Mutations in a nanobody against ribonuclease HII

The target, ribonuclease HII from the Parcubacteria group: MANRGFNLIAGVDEAGRGAWAGPIVAAAVILPKNILELKIPLRDSKLLNPSQRERIFSQIVAVAVGFSIKVIGHDYIDRNGLGPANREVILLAARTTFPKPDYLLIDNLTTPINSTIPHELIIKGDAKICSIAAASILAKVARDRIMHGFARTYPAYFFDQHKGYGTTLHQSSLLKLGPSPIHRLSYKPIKNLI

The starting nanobody: QVQLQESGGGLVQTGGSLRLSCKASGRSISDFDVAWSRQAPGKQREFVASINWDGSEKYYSGSVKGRFTVSRDNAKETVYLQMNDLKPEDSAVYYCAAYTVEVYDGSPGFYVYWGRGTQVTVSS

Predicted structure:
């Protein structure tokens, strides 16, 4: 609610920017004006355990005025670079939200998106703004579910555990098997293996 | 394409019970988590209950916990909301939403499908 006269304000956030494999995911969420009265415990998704995130996810889906979740895969990231891919997935989420937002509050982005919708870039917005906190949870849960799906397709990589991030377990799989089809070949740790 | 249809609403006296159904067609309900929400006239939609795809996790709002039970029968392509000890405050249109990760055109995505709602009216 940064500017008076706006009625459909979306919070926007992404998940997966730092992972070595899998997609980046963005969510845009318009919350109802009475969101604080609904007592949904919206807070930084990093402070929630997975069960809490799933529970809050279902509550957001049930009550949001509108939302969108969009996914950009590793191959797009490799072709276009992380910065452009991140801005694109954020733009896709924002412009596919129905009803159409009239203002955007975008988490942790340093370069404006190419959009006709007025927007504001918020540092640590998921800790400050309910709609960004909701978007953070939607993006994180959606991405985690996608990575669980990849864990079934590529079980030797344990994507259900590290979600594509550069843990010791992930590094062990990479040394044994090399990159999977969903690894971001342009990322330095992966590029240095091939 | 997935379609959801709620049914089982109606008029009931305070203290009574109703069972709502959310029936899926076009695709198996077993692919989806399902959330129930409700909206009374002049109020914003609120969360009621949810159940994950295999039924192992169920969540309830504080206002209905202990009175409502969500369940699923994947063989019948249906998710149920059993509503006991109904109160006038429970009067609303009840909606189901089904959501999952799907792969279209070779890419994973996250998709949500909505029902059209069923009216529940609880008289004093």
């Amino acid at each position: 609610m940064a500017n008076r006269g706006f009625n459909l304000i979306a919070g926007v956030d992404e998940a997966g920017r730092g992972a070595w494999a899998g997609p980046i995911v963005a969510a845009a969420v318009i919350l109802p004006k009475n969101i604080l009265e609904l007592k949904i415990p919206l807070r930084d998704s990093k402070l929630l355990n997975p069960s809490q995130r799933e529970r809050i996810f279902s509550q957001i889906v049930a009550v949001a005025v509108g939302f969108s979740i969009k996914v950009i895969g590793h191959d797009y990231i490799d072709r276009n670079g992380l910065g452009p891919a991140n801005r694109e997935v954020i733009l896709l989420a924002a412009r596919t939200t129905f009803p159409k937002p009239d203002y955007l509050l975008i988490d942790n982005l340093t370069t404006p998106i190419n959009s006709t919708i007025p927007h504001e870039l918020i540092i640590k917005g998921d800790a400050k703004i309910c709609s960004i906190a909701a978007a953070s949870i939607l993006a994180k849960v959606a991405r985690d579910r996608i990575m669980h799906g990849f864990a079934r397709t590529y079980p030797a990589y344990f994507f259900d555990q590290h979600k594509g991030y550069g843990t010791t377990l992930h590094q062990s799989s990479l040394l044994k098997l090399g990159p999977s089809p969903i690894h971001r070949l342009s990322y330095k740790p992966i590029k240095n293996l091939i | 394409q997935v379609q959801l249809q709620e049914s089982g609403g109606g008029l009931v006296q305070t203290g009574g019970s109703l069972r709502l159904s959310c029936k899926a067609s076009g695709r198996s309900i077993s692919d989806f988590d399902v959330a129930w929400s409700r909206q009374a006239p002049g109020k914003q939609r609120e969360f009621v209950a949810s159940i994950n795809w295999d039924g192992s996790e169920k969540y309830y709002s504080g206002s209905v916990k202990g009175r409502f039970t969500v369940s699923r029968d994947n063989a019948k392509e249906t998710v149920y909301l059993q509503m006991n000890d109904l109160k006038p405050e429970d009067s609303a249109v009840y909606y189901c939403a089904a959501y999952t990760v799907e792969v279209y055109d070779g890419s994973p995505g996250f998709y949500v499908y909505w029902g059209r709602g069923t009216q529940v009216t609880v008289s004093s």

The site was largely helical, with a strand alongside. The binder's CDR3 covered a mostly hydrophobic surface that included target F57, V61, F67, I69, A142 and I146. Its framework and CDR2 lay along the helix bearing target R55, S58 and A62, and its CDR1 met target R145. All structures and outcomes here were computed, and none was measured. Numbering is sequential along each chain and follows no antibody scheme.

The first variant, Y99R/F110M, changed two CDR3 aromatics: Y99 lay against target F57, S58 and V61, and F110 against target F57, I69 and A142. Introduced into the starting design, the pair produced a large loss in predicted binding. No reliable pose emerged, so the idea that both rings were needed around target F57 remained an inference.

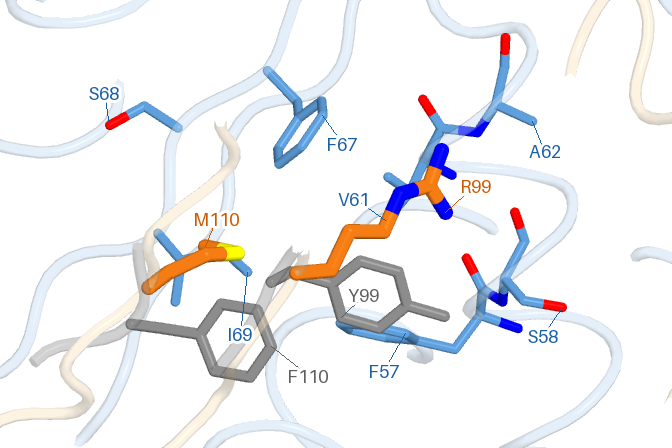
Y99R/F110M laid onto the earlier pose near target F57, V61 and I69, with old side chains gray, new ones orange and target residues blue. These views use one predicted model apiece and draw its polar contacts as dashes; the text counts only contacts that most of the models share.

V103I/S107R altered two CDR3 residues that had no stable contact with the target. The prediction flagged an affinity gain, and this became the best design so far. I103 settled against target G149 and F150, while R107 found no steady partner. Binder P108 also gained target P23 and F150, and binder W114 gained target F67. Better hydrophobic packing around target F150 probably helped, though neither mutation was tried alone.

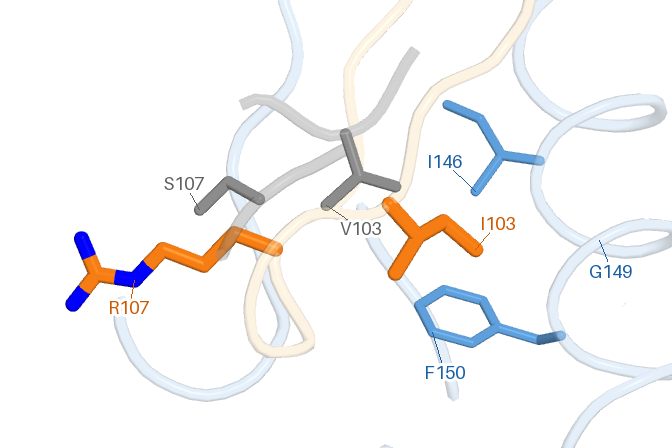
V103I/S107R with target I146, G149 and F150.

P108Y/F110W enlarged the CDR3 proline that touched target P23, V71, I146 and F150, along with the ring on target F57, I69 and A142. With these mutations, predicted affinity fell sharply. W110 kept its partners and added target R145, but Y108 lost target I146, and binder I103 left target G149. The bulkier rings may have kept the loop from sitting closely.

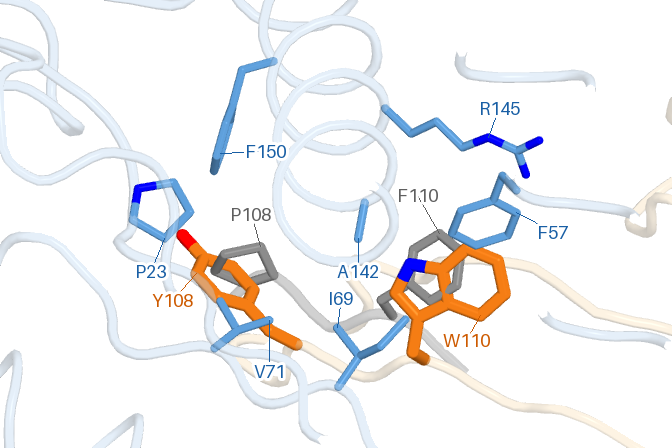
P108Y/F110W with target P23, F57, I69, R145 and F150.

G106A/P108G changed a CDR3 glycine that grazed target F150 and the proline on target P23, V71, I146 and F150. In the best design so far, the pair produced a loss in modelled binding. A106 only brushed target H74, F150 and I182, and G108 only brushed target V71 and I146. Losing proline's nonpolar ring and backbone stiffness was a plausible cause.

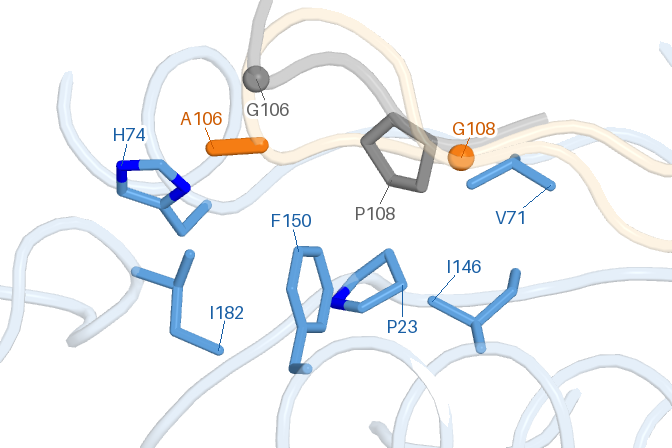
G106A/P108G with target P23, V71, H74, I146, F150 and I182.

D33R/F110V replaced the CDR1 aspartate, which formed a salt bridge with target R145 near the like-charged target E54, and the ring on target F57, I69 and A142. The flag here was a large predicted affinity loss. The binder could not be placed with confidence. Repulsion from target R145 and an underfilled hydrophobic patch could each have contributed.

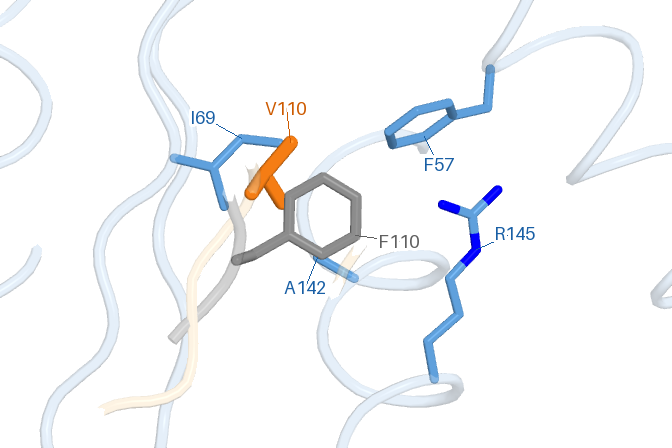
F110V with target F57, I69, A142 and R145.

A35S/Y99R changed a CDR1 alanine in slight contact with target S58 and the tyrosine on target F57 and V61. Where these mutations were made, expected affinity dropped steeply, again without a dependable pose. Both variants containing Y99R ended this way, suggesting that a positive charge suited this nonpolar spot poorly, although Y99R was never isolated.

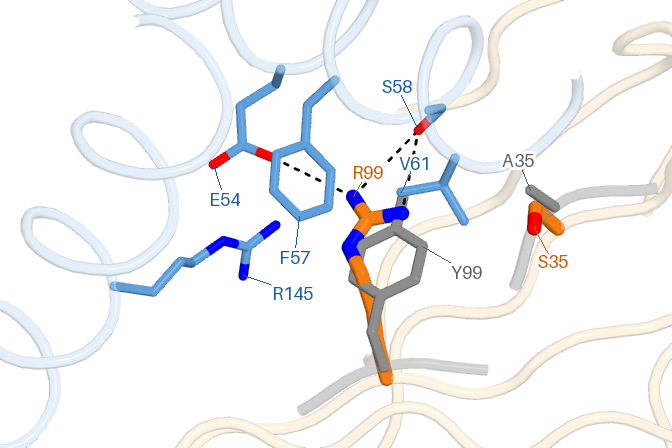
A35S/Y99R with target F57, S58, V61 and R145.

G109N/F110L replaced a CDR3 glycine that skimmed target V71 and I146 and the phenylalanine on target F57, I69 and A142. Added to the best design so far, it produced a large loss in computed binding. L110 no longer reached target A142, N109 skimmed only target V71, and binder P108 came away from target P23 and V71. Hydrophobicity alone may not have been enough to replace the flat ring.

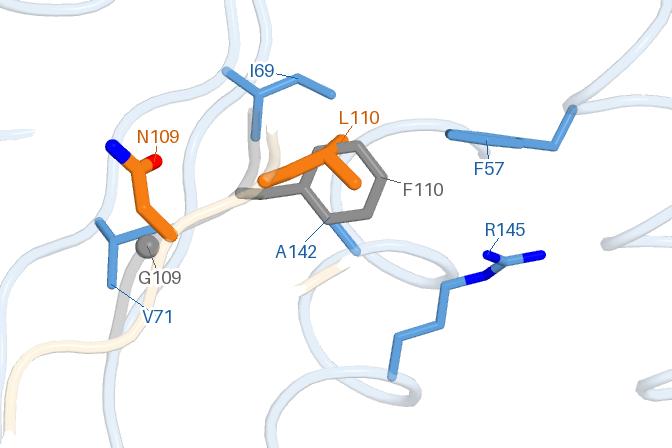
G109N/F110L with target F57, I69, V71 and A142.

I103K/P108K put lysines in place of the isoleucine on target G149 and F150 and the proline on target P23, V71, I146 and F150. It was flagged for a large predicted loss of affinity. K103 held no steady contact, K108 just grazed target V71, and the pose shifted, bringing binder Y104 onto target P23, V71 and G73. This nonpolar surface probably offered nothing to offset the cost of burying charges.

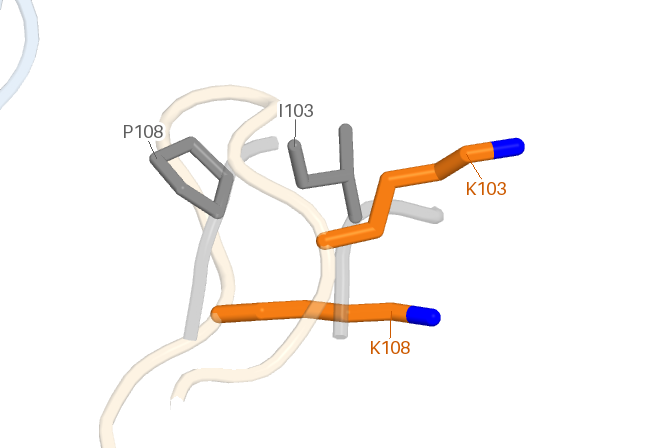
I103K/P108K, with the old binder laid onto the new pose and no target residues drawn.

P108Y/F110V changed the same proline and the ring that spanned target F57, I69 and A142. With this pair in place, modelled affinity fell. Y108 kept target V71, I146 and F150 but lost target P23, and V110 retained only target I69. Valine seemed too short to span the patch, though the contacts did not explain why this variant suffered less than P108Y/F110W.

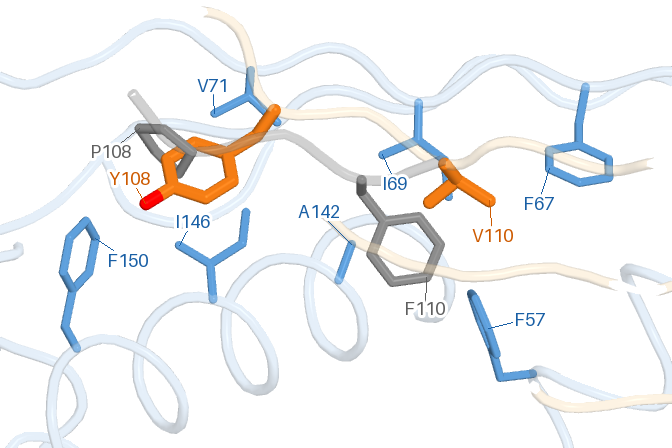
P108Y/F110V with target F57, I69, V71, I146 and F150.

I103M/F110Y exchanged the isoleucine on target G149 and F150 for an unbranched chain and added a hydroxyl to the ring on target F57, I69 and A142. Together they produced a large loss in predicted binding. Y110 kept its packing and hydrogen-bonded to target R145, while M103 had no lasting contact. Methionine's flexibility, the cost of burying a hydroxyl, or both may have outweighed the new bond.

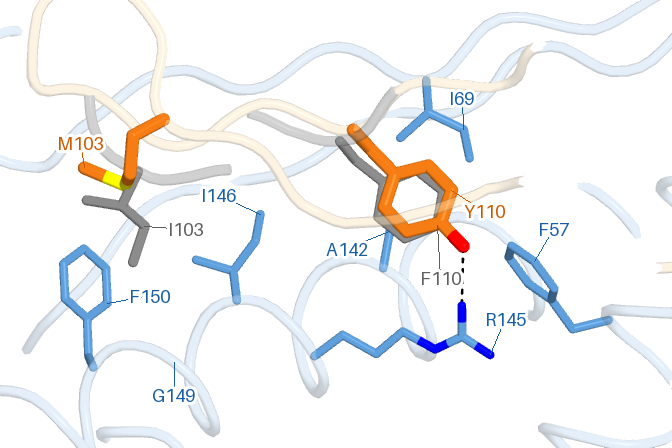
I103M/F110Y with target F57, I69, R145, G149 and F150.

D33Q/S50L changed the aspartate paired with target R145 and the CDR2 serine hydrogen-bonded to target S58. The prediction flagged a large affinity loss and gave no trustworthy pose. Glutamine lacks the charge for a salt bridge, and leucine is bulkier than serine and has no hydroxyl, so either could have disrupted the polar part of the interface.

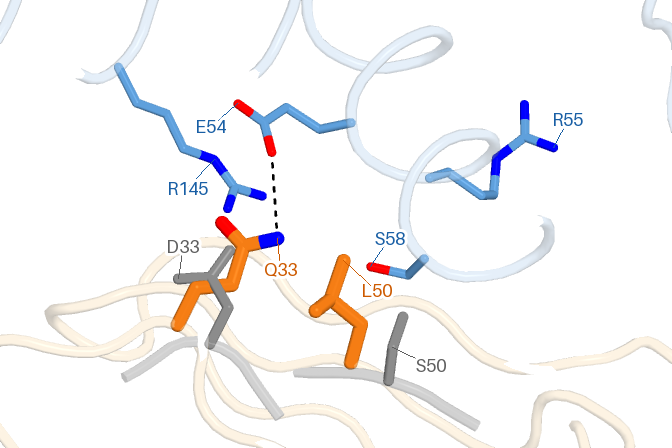
D33Q/S50L with target E54, R55, S58 and R145.

I103T/G106L altered the isoleucine on target G149 and F150 and the glycine at the edge of target F150. Where it was made, predicted affinity was about preserved, and the pair was not carried forward. T103 lay against target I146, G149 and F150, and L106 reached target Y154 and P181, while binder W114 lost target F67. Threonine may have partly mimicked isoleucine's shape, or a gain at one position may have masked a loss at the other.

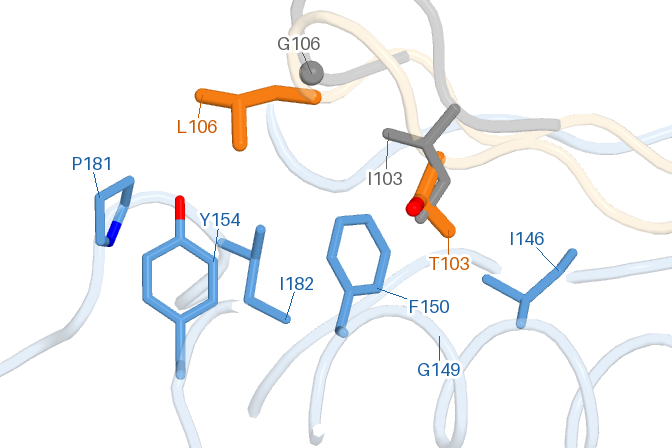
I103T/G106L with target I146, G149, F150, Y154 and P181.

Y59F/G109N changed the CDR2 tyrosine resting on target R55 and the glycine skimming target V71 and I146. In the best design so far, it produced no net change in modelled binding and was not kept. F59 lay against target E54 and R55, N109 brushed target V71, and binder E57 gained a hydrogen bond to target S51. The apparent tolerance of G109N here pointed to F110L as the likelier cause of the loss with G109N/F110L.

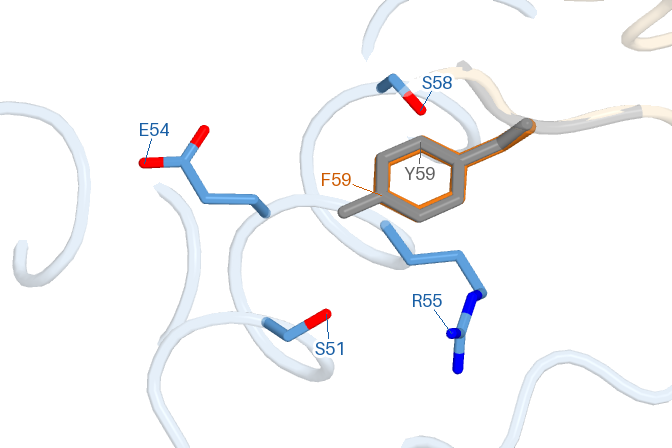
Y59F with target S51, E54, R55 and S58.

P108Q/G109I replaced the proline on target P23, V71, I146 and F150 and the adjacent glycine near target V71 and I146. It drew a flag for a large loss in expected affinity. Q108 held only target I146, and I109 merely grazed target K70. Binder V101 lost target I146, and binder I103 lost target G149 and F150. The proline and glycine may have set a loop shape on which their neighbours depended.

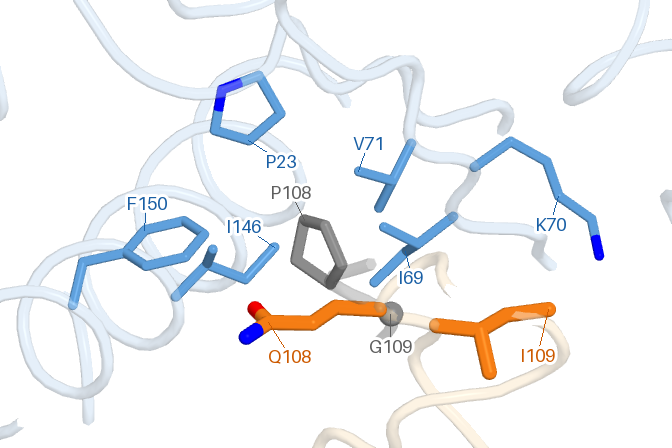
P108Q/G109I with target P23, K70, V71, I146 and F150.

D31T/G106T changed a CDR1 aspartate with no stable target contact and the glycine that grazed target F150. With these mutations, predicted affinity climbed, and the variant became the best design so far. T106 packed against target loop residues P181 and I182, while T31 had no steady partner. Binder Y59 gained a hydrogen bond to target S51, and binder W114 lost target F67. Extending the interface onto that loop was the likeliest benefit, though removing the charge at binder position 31 could also have mattered.

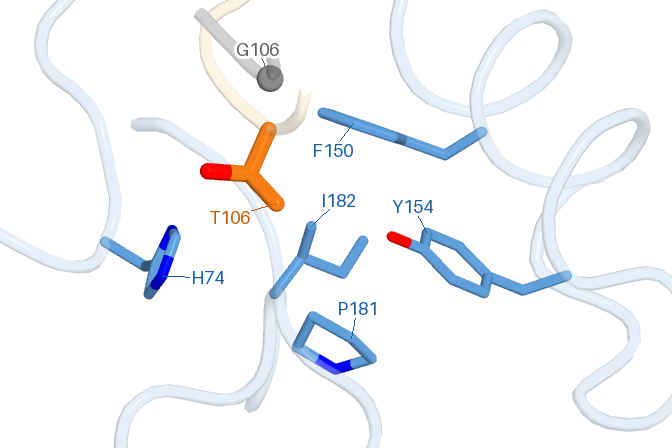
G106T with target F150, Y154, P181 and I182.

V101I/D105G, made on that new background, changed the CDR3 valine on target R145 and I146 and an aspartate in slight contact with target F150. It produced no net change in predicted binding and was not kept. Both new residues had the same contacts as the old ones, suggesting that the extra carbon was tolerated and the aspartate side chain had contributed little.

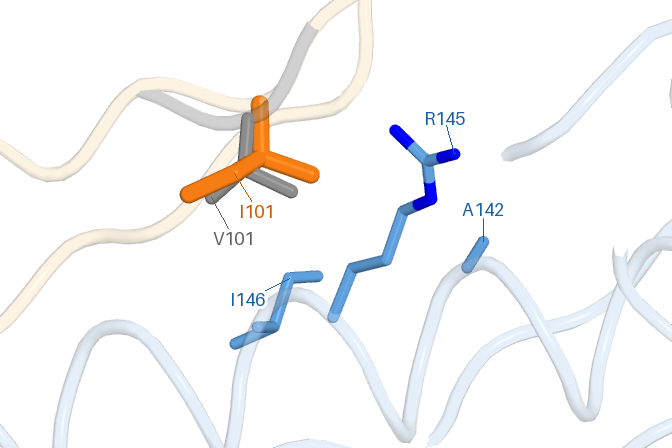
V101I with target A142, R145 and I146.

The best design overall carried D31T/V103I/G106T/S107R. It was predicted to bind far better than the start, with a confidently modelled interface.

Its sequence: QVQLQESGGGLVQTGGSLRLSCKASGRSISTFDVAWSRQAPGKQREFVASINWDGSEKYYSGSVKGRFTVSRDNAKETVYLQMNDLKPEDSAVYYCAAYTVEIYDTRPGFYVYWGRGTQVTVSS

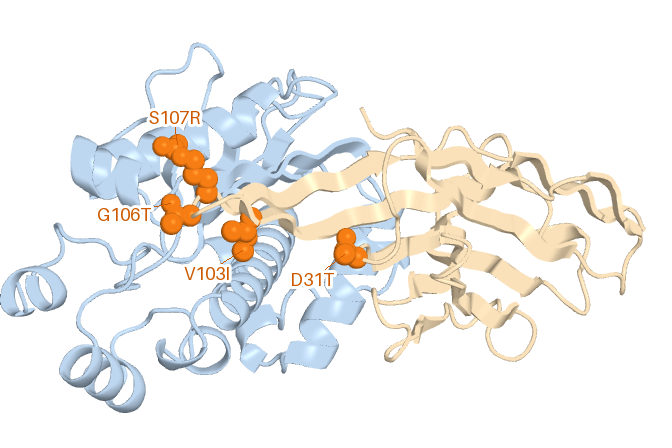
The whole final complex, with the target pale blue, the binder pale orange and the side chains that differ from the start as orange spheres.

The predictions favored a binder whose CDR3 fitted the target's hydrophobic surface closely: tyrosine at 99 on target F57 and V61, phenylalanine at 110 on target F57, I69 and A142, and proline at 108 on target P23, I146 and F150. Around these they favored compact branched side chains, with valine or isoleucine at 101 on target R145 and I146, isoleucine or perhaps threonine at 103 on target G149 and F150, and threonine at 106 on target P181 and I182. On the polar side, they favored keeping binder D33 for target R145 and binder S50 for target S58, with an aromatic ring at 59 over target R55. Framework contacts, including binder R45 and F47 around target A62, persisted but were never varied.

The predictions argued against positive charge at binder positions 33, 99, 103 and 108, and against replacing P108 or F110, since every variant that did so fared worse, even when it added contacts. Because all mutations came in pairs, these preferences for single positions remained inferences.